Nanobody design against Vibrio Rap1a

The target is a Rap1a immunity protein domain-containing protein from Vibrio.

Target sequence: MRQVGYVVLLLASLFTTVVYAEKNMSCTDVGITASNMYLAYWKGEQIHHIVEDNLSGKSFRDKEIVHLIGGVLERLDPDIPKSELRAQRNSLKNTLKRYCLNGEFD

Starting nanobody, numbered sequentially along the chain: QVQLVESGGALVQPGGSLRLSCAASGFTFGYSILRWYRQAPGKEREWVAGMMSGTGATSYEDSVKGRFTISRDDARNTVYLQMNSLKPEDTAVYYCNVLQITQYWGQGTQVTVSS

Predicted starting complex, target first:
Amino acid sequence: MRQVGYVVLLLASLFTTVVYAEKNMSCTDVGITASNMYLAYWKGEQIHHIVEDNLSGKSFRDKEIVHLIGGVLERLDPDIPKSELRAQRNSLKNTLKRYCLNGEFD
Amino acid sequence: QVQLVESGGALVQPGGSLRLSCAASGFTFGYSILRWYRQAPGKEREWVAGMMSGTGATSYEDSVKGRFTISRDDARNTVYLQMNSLKPEDTAVYYCNVLQITQYWGQGTQVTVSS
């Protein structure tokens, strides 16, 4: 009984793991991802490297979001003062979160 | 401002080939998502092909895999859809679409496949 129950629980656990769909980022995580990619861009990383580093393990929908964030970085003014870095980063984070909450990525 | 203009739609016999063009102005592709859609009479618009332009990764609707190829020419700022082994079921108005944060649409080009 206990050995049979253990085997059943193991199989159910493995079966549950196998059928799990790849999870989309929450809209909070979309904003955080944009914020982290912005920071990497400000530190001088090339956009194609930033995009590629953020693709691993993501759903197709979230890979598209990461790619689109790369496009936002590409269009930023490169000459902003260092004193405005925090404000621009927060604006990007909040904007991408808002677009996600409005269903713009669905 | 962004503008997309499709061209290359024509009447073609089954088994034939056709290349559609979508000339973009007002932006460079960069990390845009480039797409082709089509709409047959009396049907909803359906996605056909896509490209994440920054990485070059492509994807296709199942019924066109192996027959259609999306590509781009950055120097001409143009997206292409090469359509081979055309079937009557491919008859539709074909639309170019570009997604940055917002979507941009062309006005469409008619493709007719019939004997």
């Amino acid at each position: 009984m206990r050995q049979v129950g253990y085997v059943v629980l193991l199989l159910a656990s493995l079966f549950t793991t196998v059928v799990y769909a790849e999870k989309n980022m929450s809209c909070t995580d979309v904003g955080i991802t944009a914020s982290n990619m912005y920071l990497a861009y400000w530190k001088g990383e090339q956009i194609h490297h930033i995009v590629e580093d953020n693709l691993s393990g993501k759903s197709f929908r979230d890979k598209e979001i990461v790619h689109l964030i790369g496009g936002v970085l590409e269009r930023l003014d490169p000459d902003i003062p260092k004193s405005e870095l925090r404000a621009q980063r927060n604006s990007l984070k909040n904007t991408l979160k808002r677009y996600c909450l409005n269903g713009e990525f669905d | 401002q962004v503008q997309l203009v499709e061209s290359g739609g024509a009447l073609v016999q089954p088994g034939g080939s056709l290349r559609l063009s979508c000339a973009a102005s007002g932006f460079t592709f960069g990390y845009s998502i480039l797409r082709w859609y089509r709409q047959a009479p009396g049907k909803e618009r359906e996605w056909v092909a896509g490209m994440m332009s920054g990485t070059g990764a492509t994807s296709y609707e199942d019924s066109v895999k192996g027959r259609f190829t999306i590509s781009r020419d950055d120097a001409r700022n143009t997206v292409y859809l090469q359509m081979n082994s055309l079937k009557p079921e491919d008859t539709a108005v074909y639309y170019c679409n570009v997604l940055q944060i917002t979507q941009y649409w062309g006005q469409g080009t008619q493709v007719t496949v019939s004997s």

All structures and binding outcomes here are computed predictions, and none has been tested by experiment.

1. If we introduce G30D/Y31I/L99I into the starting design, our first incumbent, we see much looser predicted binding. In the binder's CDR1, Gly30 only grazes target Glu74, while Tyr31 lies against target Ile47, Val51, His67, Gly70 and Gly71 and makes a backbone hydrogen bond with His67. Binder Leu99, in CDR3, rests on target Leu68. The variant has no reliable docked position, and we cannot tell which swap is responsible.

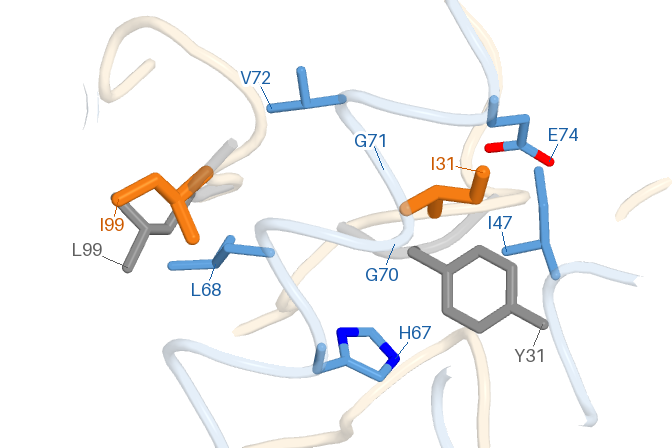
Y31I and L99I laid onto the earlier design's pose near target Ile47, His67 and Leu68, with old side chains gray, new ones orange and target residues blue. The close-ups each come from a single predicted structure, whose polar contacts are dashed; only those that persist from model to model count as bonds in the text.

2. The I33H variant's predicted engagement with the target fades sharply. The incumbent's Ile33, in CDR1, sits against Glu64 and Leu68 of a target helix, but with histidine there the model finds no convincing complex. A rigid, polar ring may fit poorly in a space that accepts a branched aliphatic side chain.

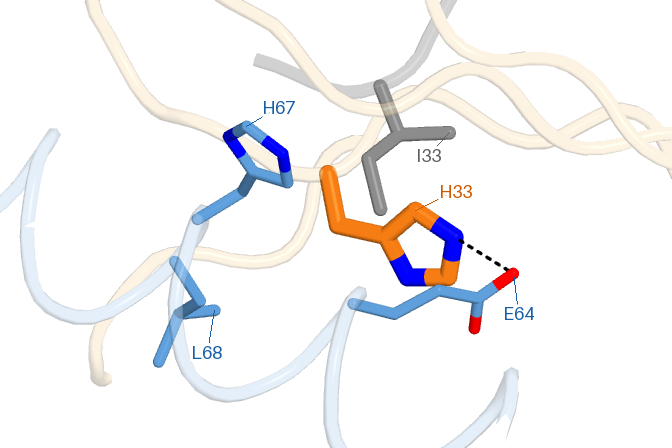
I33H beside target Glu64, His67 and Leu68.

3. With G30N in place, the binder is predicted to bind far worse. Its placement on the target becomes uncertain, although the original Gly30 hardly meets target Glu74. So little contact cannot explain the loss. Glycine allows backbone angles that other residues resist, and CDR1 may depend on that freedom.

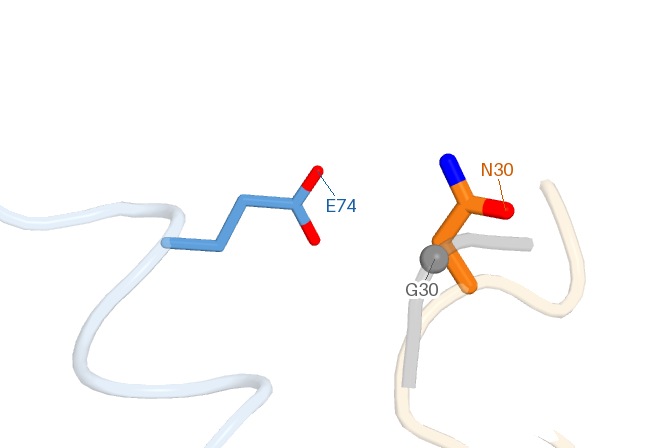
G30N near target Glu74.

4. The G30E variant shows greatly reduced binding in the model, with no dependable pose. Glutamate could repel nearby target Glu74, but neutral asparagine fares badly here too. The simpler inference is that binder position 30 needs glycine's small size or flexibility.

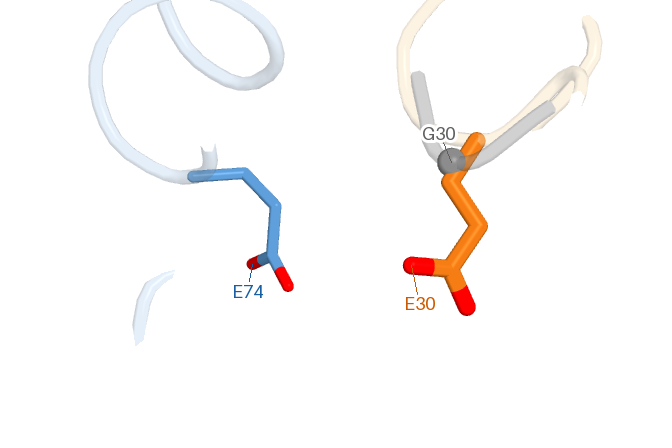
G30E alongside target Glu74.

5. If we introduce T55F, the prediction is much looser binding. The incumbent's Thr55, in CDR2, only brushes target His67, and the phenylalanine variant cannot be placed with confidence. Perhaps a large, flat ring is hard to accommodate here. A residue that makes little contact does not necessarily have room to grow in every direction.

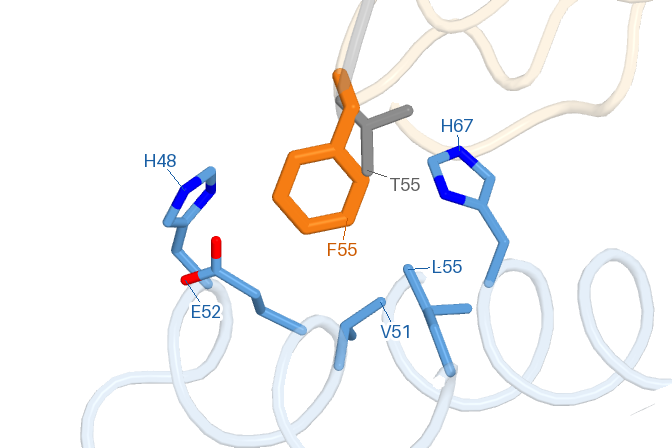
T55F near target Val51, Leu55 and His67.

6. The Y31T variant's engagement is expected to fall steeply. No trustworthy complex remains once threonine replaces binder Tyr31. Glycines in a helix leave a shallow surface on which a ring can lie, and the tyrosine covers target Gly70 and Gly71 while also reaching Ile47 and Val51. Threonine is probably too short to span this patch.

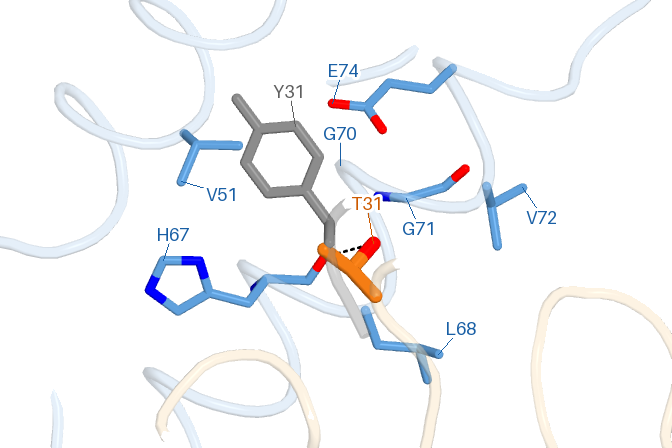
Y31T facing target Val51, His67, Gly70 and Gly71.

7. With Y31R in place, the modelled binder holds the target far less well. Arginine has the reach that threonine lacks, and could in principle pair with target Glu74, yet it too yields no settled pose. Together, these swaps suggest that the largely nonpolar patch under binder position 31 prefers a broad aromatic face.

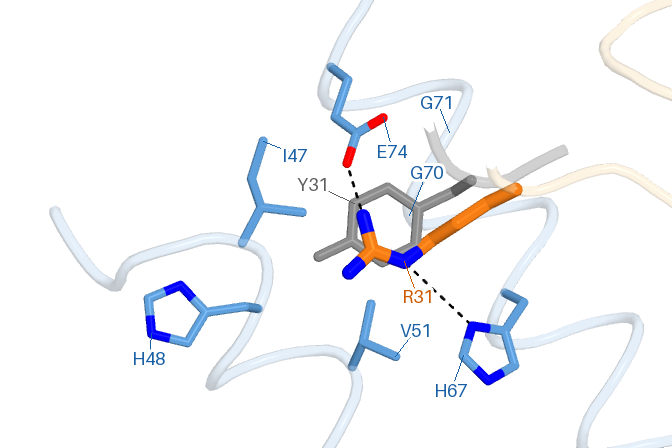
Y31R among target Ile47, Val51, His67 and Glu74.

8. The I101L variant shows improved predicted binding. In the binder's CDR3, Ile101 contacts target Val72 and Tyr99. Leucine keeps both and also reaches Phe105, in the target's C-terminal loop. These side chains are isomers, so the gain likely comes from shape: branching one carbon farther from the backbone seems to suit this hydrophobic cluster. The variant becomes the incumbent.

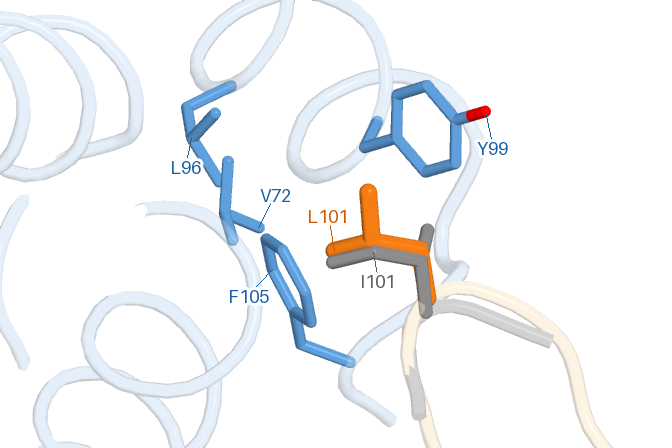
I101L among target Val72, Leu96, Tyr99 and Phe105.

9. If we introduce T55L, predicted binding stays about level. Where binder Thr55 only skims target His67, leucine nestles against Val51 and His67 and forms a backbone hydrogen bond with the latter. It may adapt to this space more readily than the phenylalanine of step 5. Still, the added contacts bring no clear benefit, and the incumbent keeps Thr55.

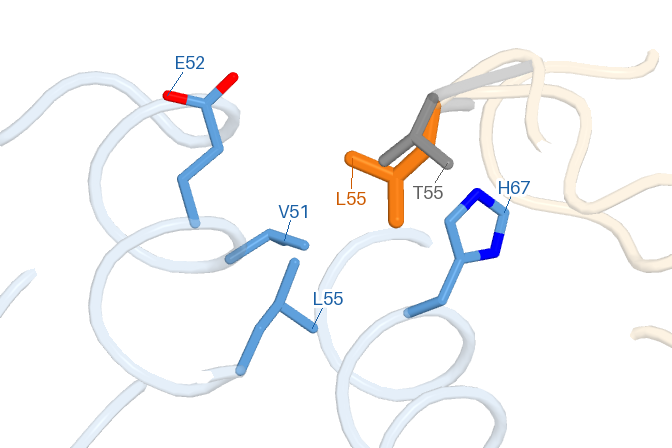
T55L next to target Val51, Leu55 and His67.

10. The G30A/S32L/G54K variant's computed engagement weakens greatly. In the incumbent, binder Gly30 and Ser32 lightly touch target His67, and Gly54 in CDR2 hydrogen-bonds to it through the backbone. The variant has no credible binding position. Losing Gly30 is a reasonable suspect after steps 3 and 4, but this step cannot separate the swaps.

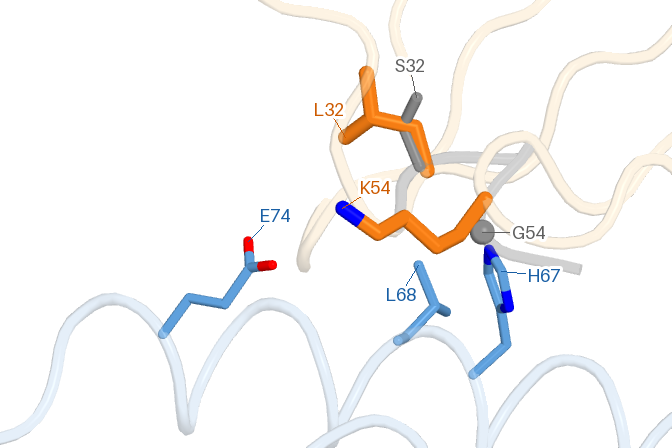
S32L and G54K near target His67, Leu68 and Glu74.

11. With M52L/S53A/G54K in place, the binder is predicted to bind better. In its CDR2, Leu52 occupies the same site as methionine, against target Phe60, Lys63, Glu64 and His67. Ala53 gives up serine's faint touch on His67, and Lys54 only grazes that residue, without glycine's hydrogen bond. The visible gains lie elsewhere: binder Arg35 and Gln103 hydrogen-bond to the backbone of target Phe105 and Asp106 respectively, and binder Leu99 now meets Phe105. The swaps may reseat the nanobody toward the target's tail, though none can take the credit alone. All three pass into the new incumbent, which also shows that Lys54 can be tolerated.

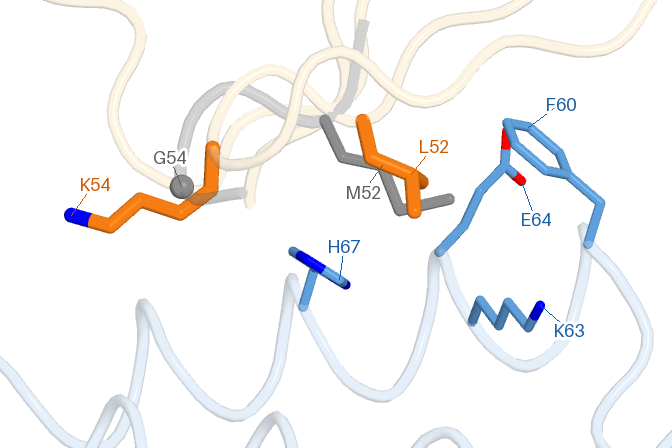
M52L and G54K beside target Phe60, Lys63, Glu64 and His67.

12. The L101N variant shows far poorer binding in the prediction. The incumbent's Leu101 now lies against the rings of target Tyr99 and Phe105, and with asparagine the model loses any firm docking arrangement. Asparagine branches much as leucine does, but its polar amide is costly to bury without hydrogen-bond partners. This site appears to need hydrophobicity as well as shape.

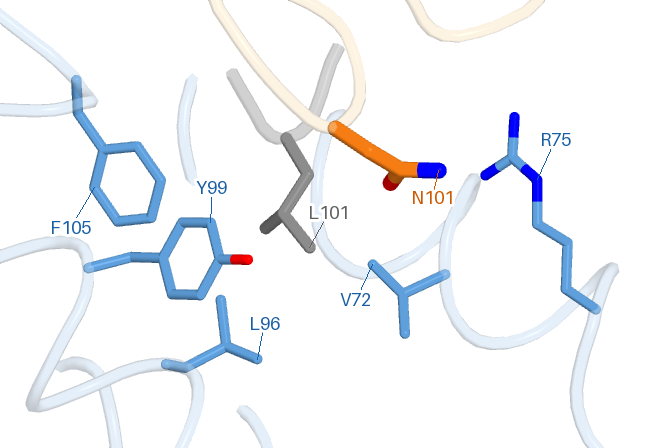
L101N laid onto the earlier design's pose near target Val72, Leu96, Tyr99 and Phe105.

13. If we introduce I33V, we see much tighter predicted binding. Valine is one carbon smaller than isoleucine, and it keeps the contact with target Glu64 while letting go of Leu68. Meanwhile, the neighbouring binder Ser32 gains a backbone hydrogen bond with target His67. Less bulk may let CDR1 settle closer to the helix, which would also fit the poor result with histidine in step 2. Val33 is carried forward in the incumbent.

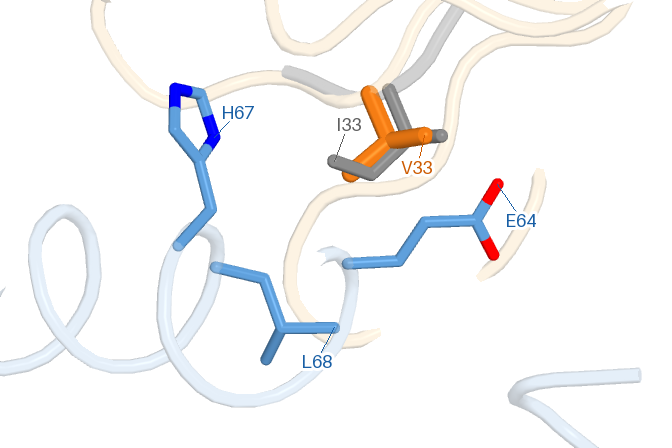
I33V facing target Glu64, His67 and Leu68.

14. The Y31N/L101I/T102I variant's predicted engagement drops a long way. By now binder Tyr31 extends across its patch to target Glu74, Leu101 contacts target Leu96, Tyr99 and Phe105, and Thr102 leans on Tyr99. No secure pose survives the swaps. Removing the ring at position 31 and undoing step 8 are both plausible causes, and the effect of T102I alone remains unknown.

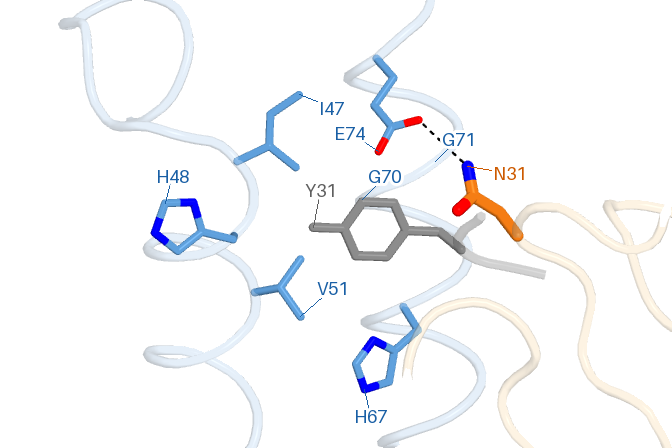
Y31N near target Ile47, Val51, His67 and Gly71.

15. With R35Q in place, the binder is expected to bind much worse. The incumbent's Arg35, at the end of CDR1, forms a salt bridge with target Glu64 and a hydrogen bond to the backbone of target Phe105, linking a helix to the tail. The glutamine variant has no well-defined placement. Being shorter and uncharged, glutamine cannot form the salt bridge and probably cannot span these partners.

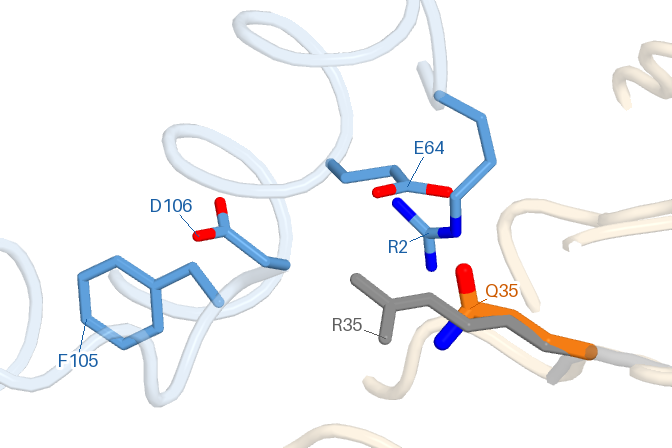
R35Q laid onto the earlier design's pose near target Glu64, Phe105 and Asp106.

16. The Y31V/V33R/K54Y variant shows a large loss of modelled binding. These swaps remove the binder's Tyr31 ring, put a long charged chain where Val33 meets target Glu64, and replace Lys54, which in the incumbent now rests on target His67 and makes a backbone hydrogen bond with it. The model offers no persuasive complex. Earlier steps cast suspicion on the swaps at 31 and 33, but cannot apportion the damage.

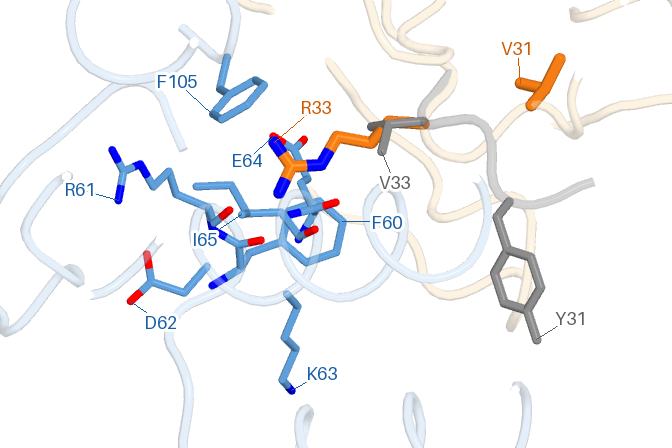
Y31V and V33R laid onto the earlier design's pose, with target Phe60, Lys63, Glu64 and Phe105 drawn.

17. If we introduce S59T, predicted binding becomes far looser. Serine and threonine at this CDR2 position both contact target Phe60, so the local contact does not explain the drop. Farther away, binder Val33 picks up target Leu68 and binder Ser32 loses its backbone hydrogen bond with target His67, reversing the changes of step 13. The extra methyl group may nudge the binder out of its better seating. The incumbent keeps Ser59.

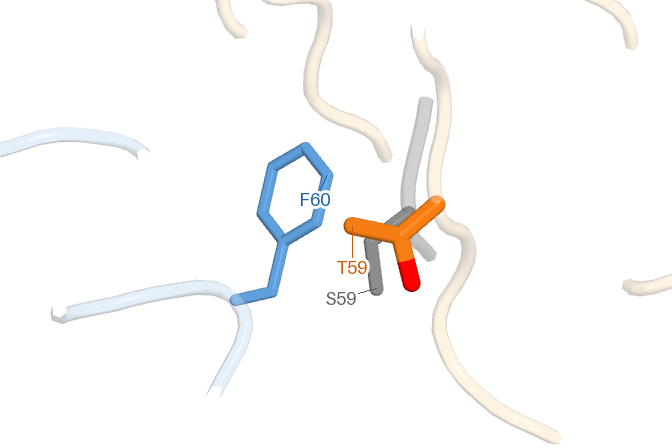
S59T against target Phe60.

The best design is the incumbent from step 13, carrying I33V/M52L/S53A/G54K/I101L. Its interface is modelled with confidence, and it is predicted to bind far better than the starting nanobody.

Final sequence: QVQLVESGGALVQPGGSLRLSCAASGFTFGYSVLRWYRQAPGKEREWVAGMLAKTGATSYEDSVKGRFTISRDDARNTVYLQMNSLKPEDTAVYYCNVLQLTQYWGQGTQVTVSS

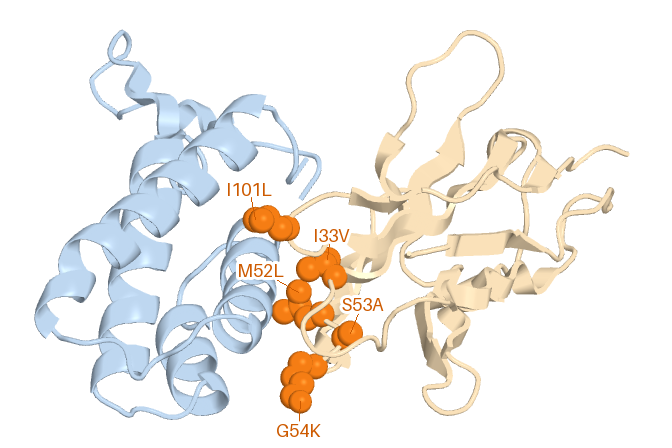
The whole final complex, with the target pale blue, the binder pale orange and the side chains that differ from the start shown as orange spheres.

What does this target want from a binder? Along its helical face, the predictions favor an aromatic ring at binder position 31, where tyrosine covers target Ile47, Val51, Gly70 and Gly71. They favor glycine at 30, a small hydrophobic valine at 33, and arginine at 35 to join target Glu64 to the tail. Target His67 is the hub, making backbone hydrogen bonds with binder Tyr31, Ser32 and Lys54. Nearby, binder Leu52 and a small Ser59 meet target Phe60, though Leu52, Ala53 and Lys54 are supported only as a set.

In CDR3, the predictions favor leucine at 101 against target Leu96, Tyr99 and Phe105. Binder Leu99 adds nonpolar contact with target Leu68 and Phe105, Thr102 rests on target Tyr99, and Gln103 hydrogen-bonds to the backbone of target Glu104 and Asp106, although none of these binder residues is tested alone.

The predictions argue against adding a side chain at binder position 30, removing the ring at 31 or the charge at 35, and placing a polar amide at 101. They also disfavor extra bulk at 33 or 59 and phenylalanine at 55. Above all, they favor a close fit that preserves the hydrogen bonds around target His67, even at the cost of a contact elsewhere.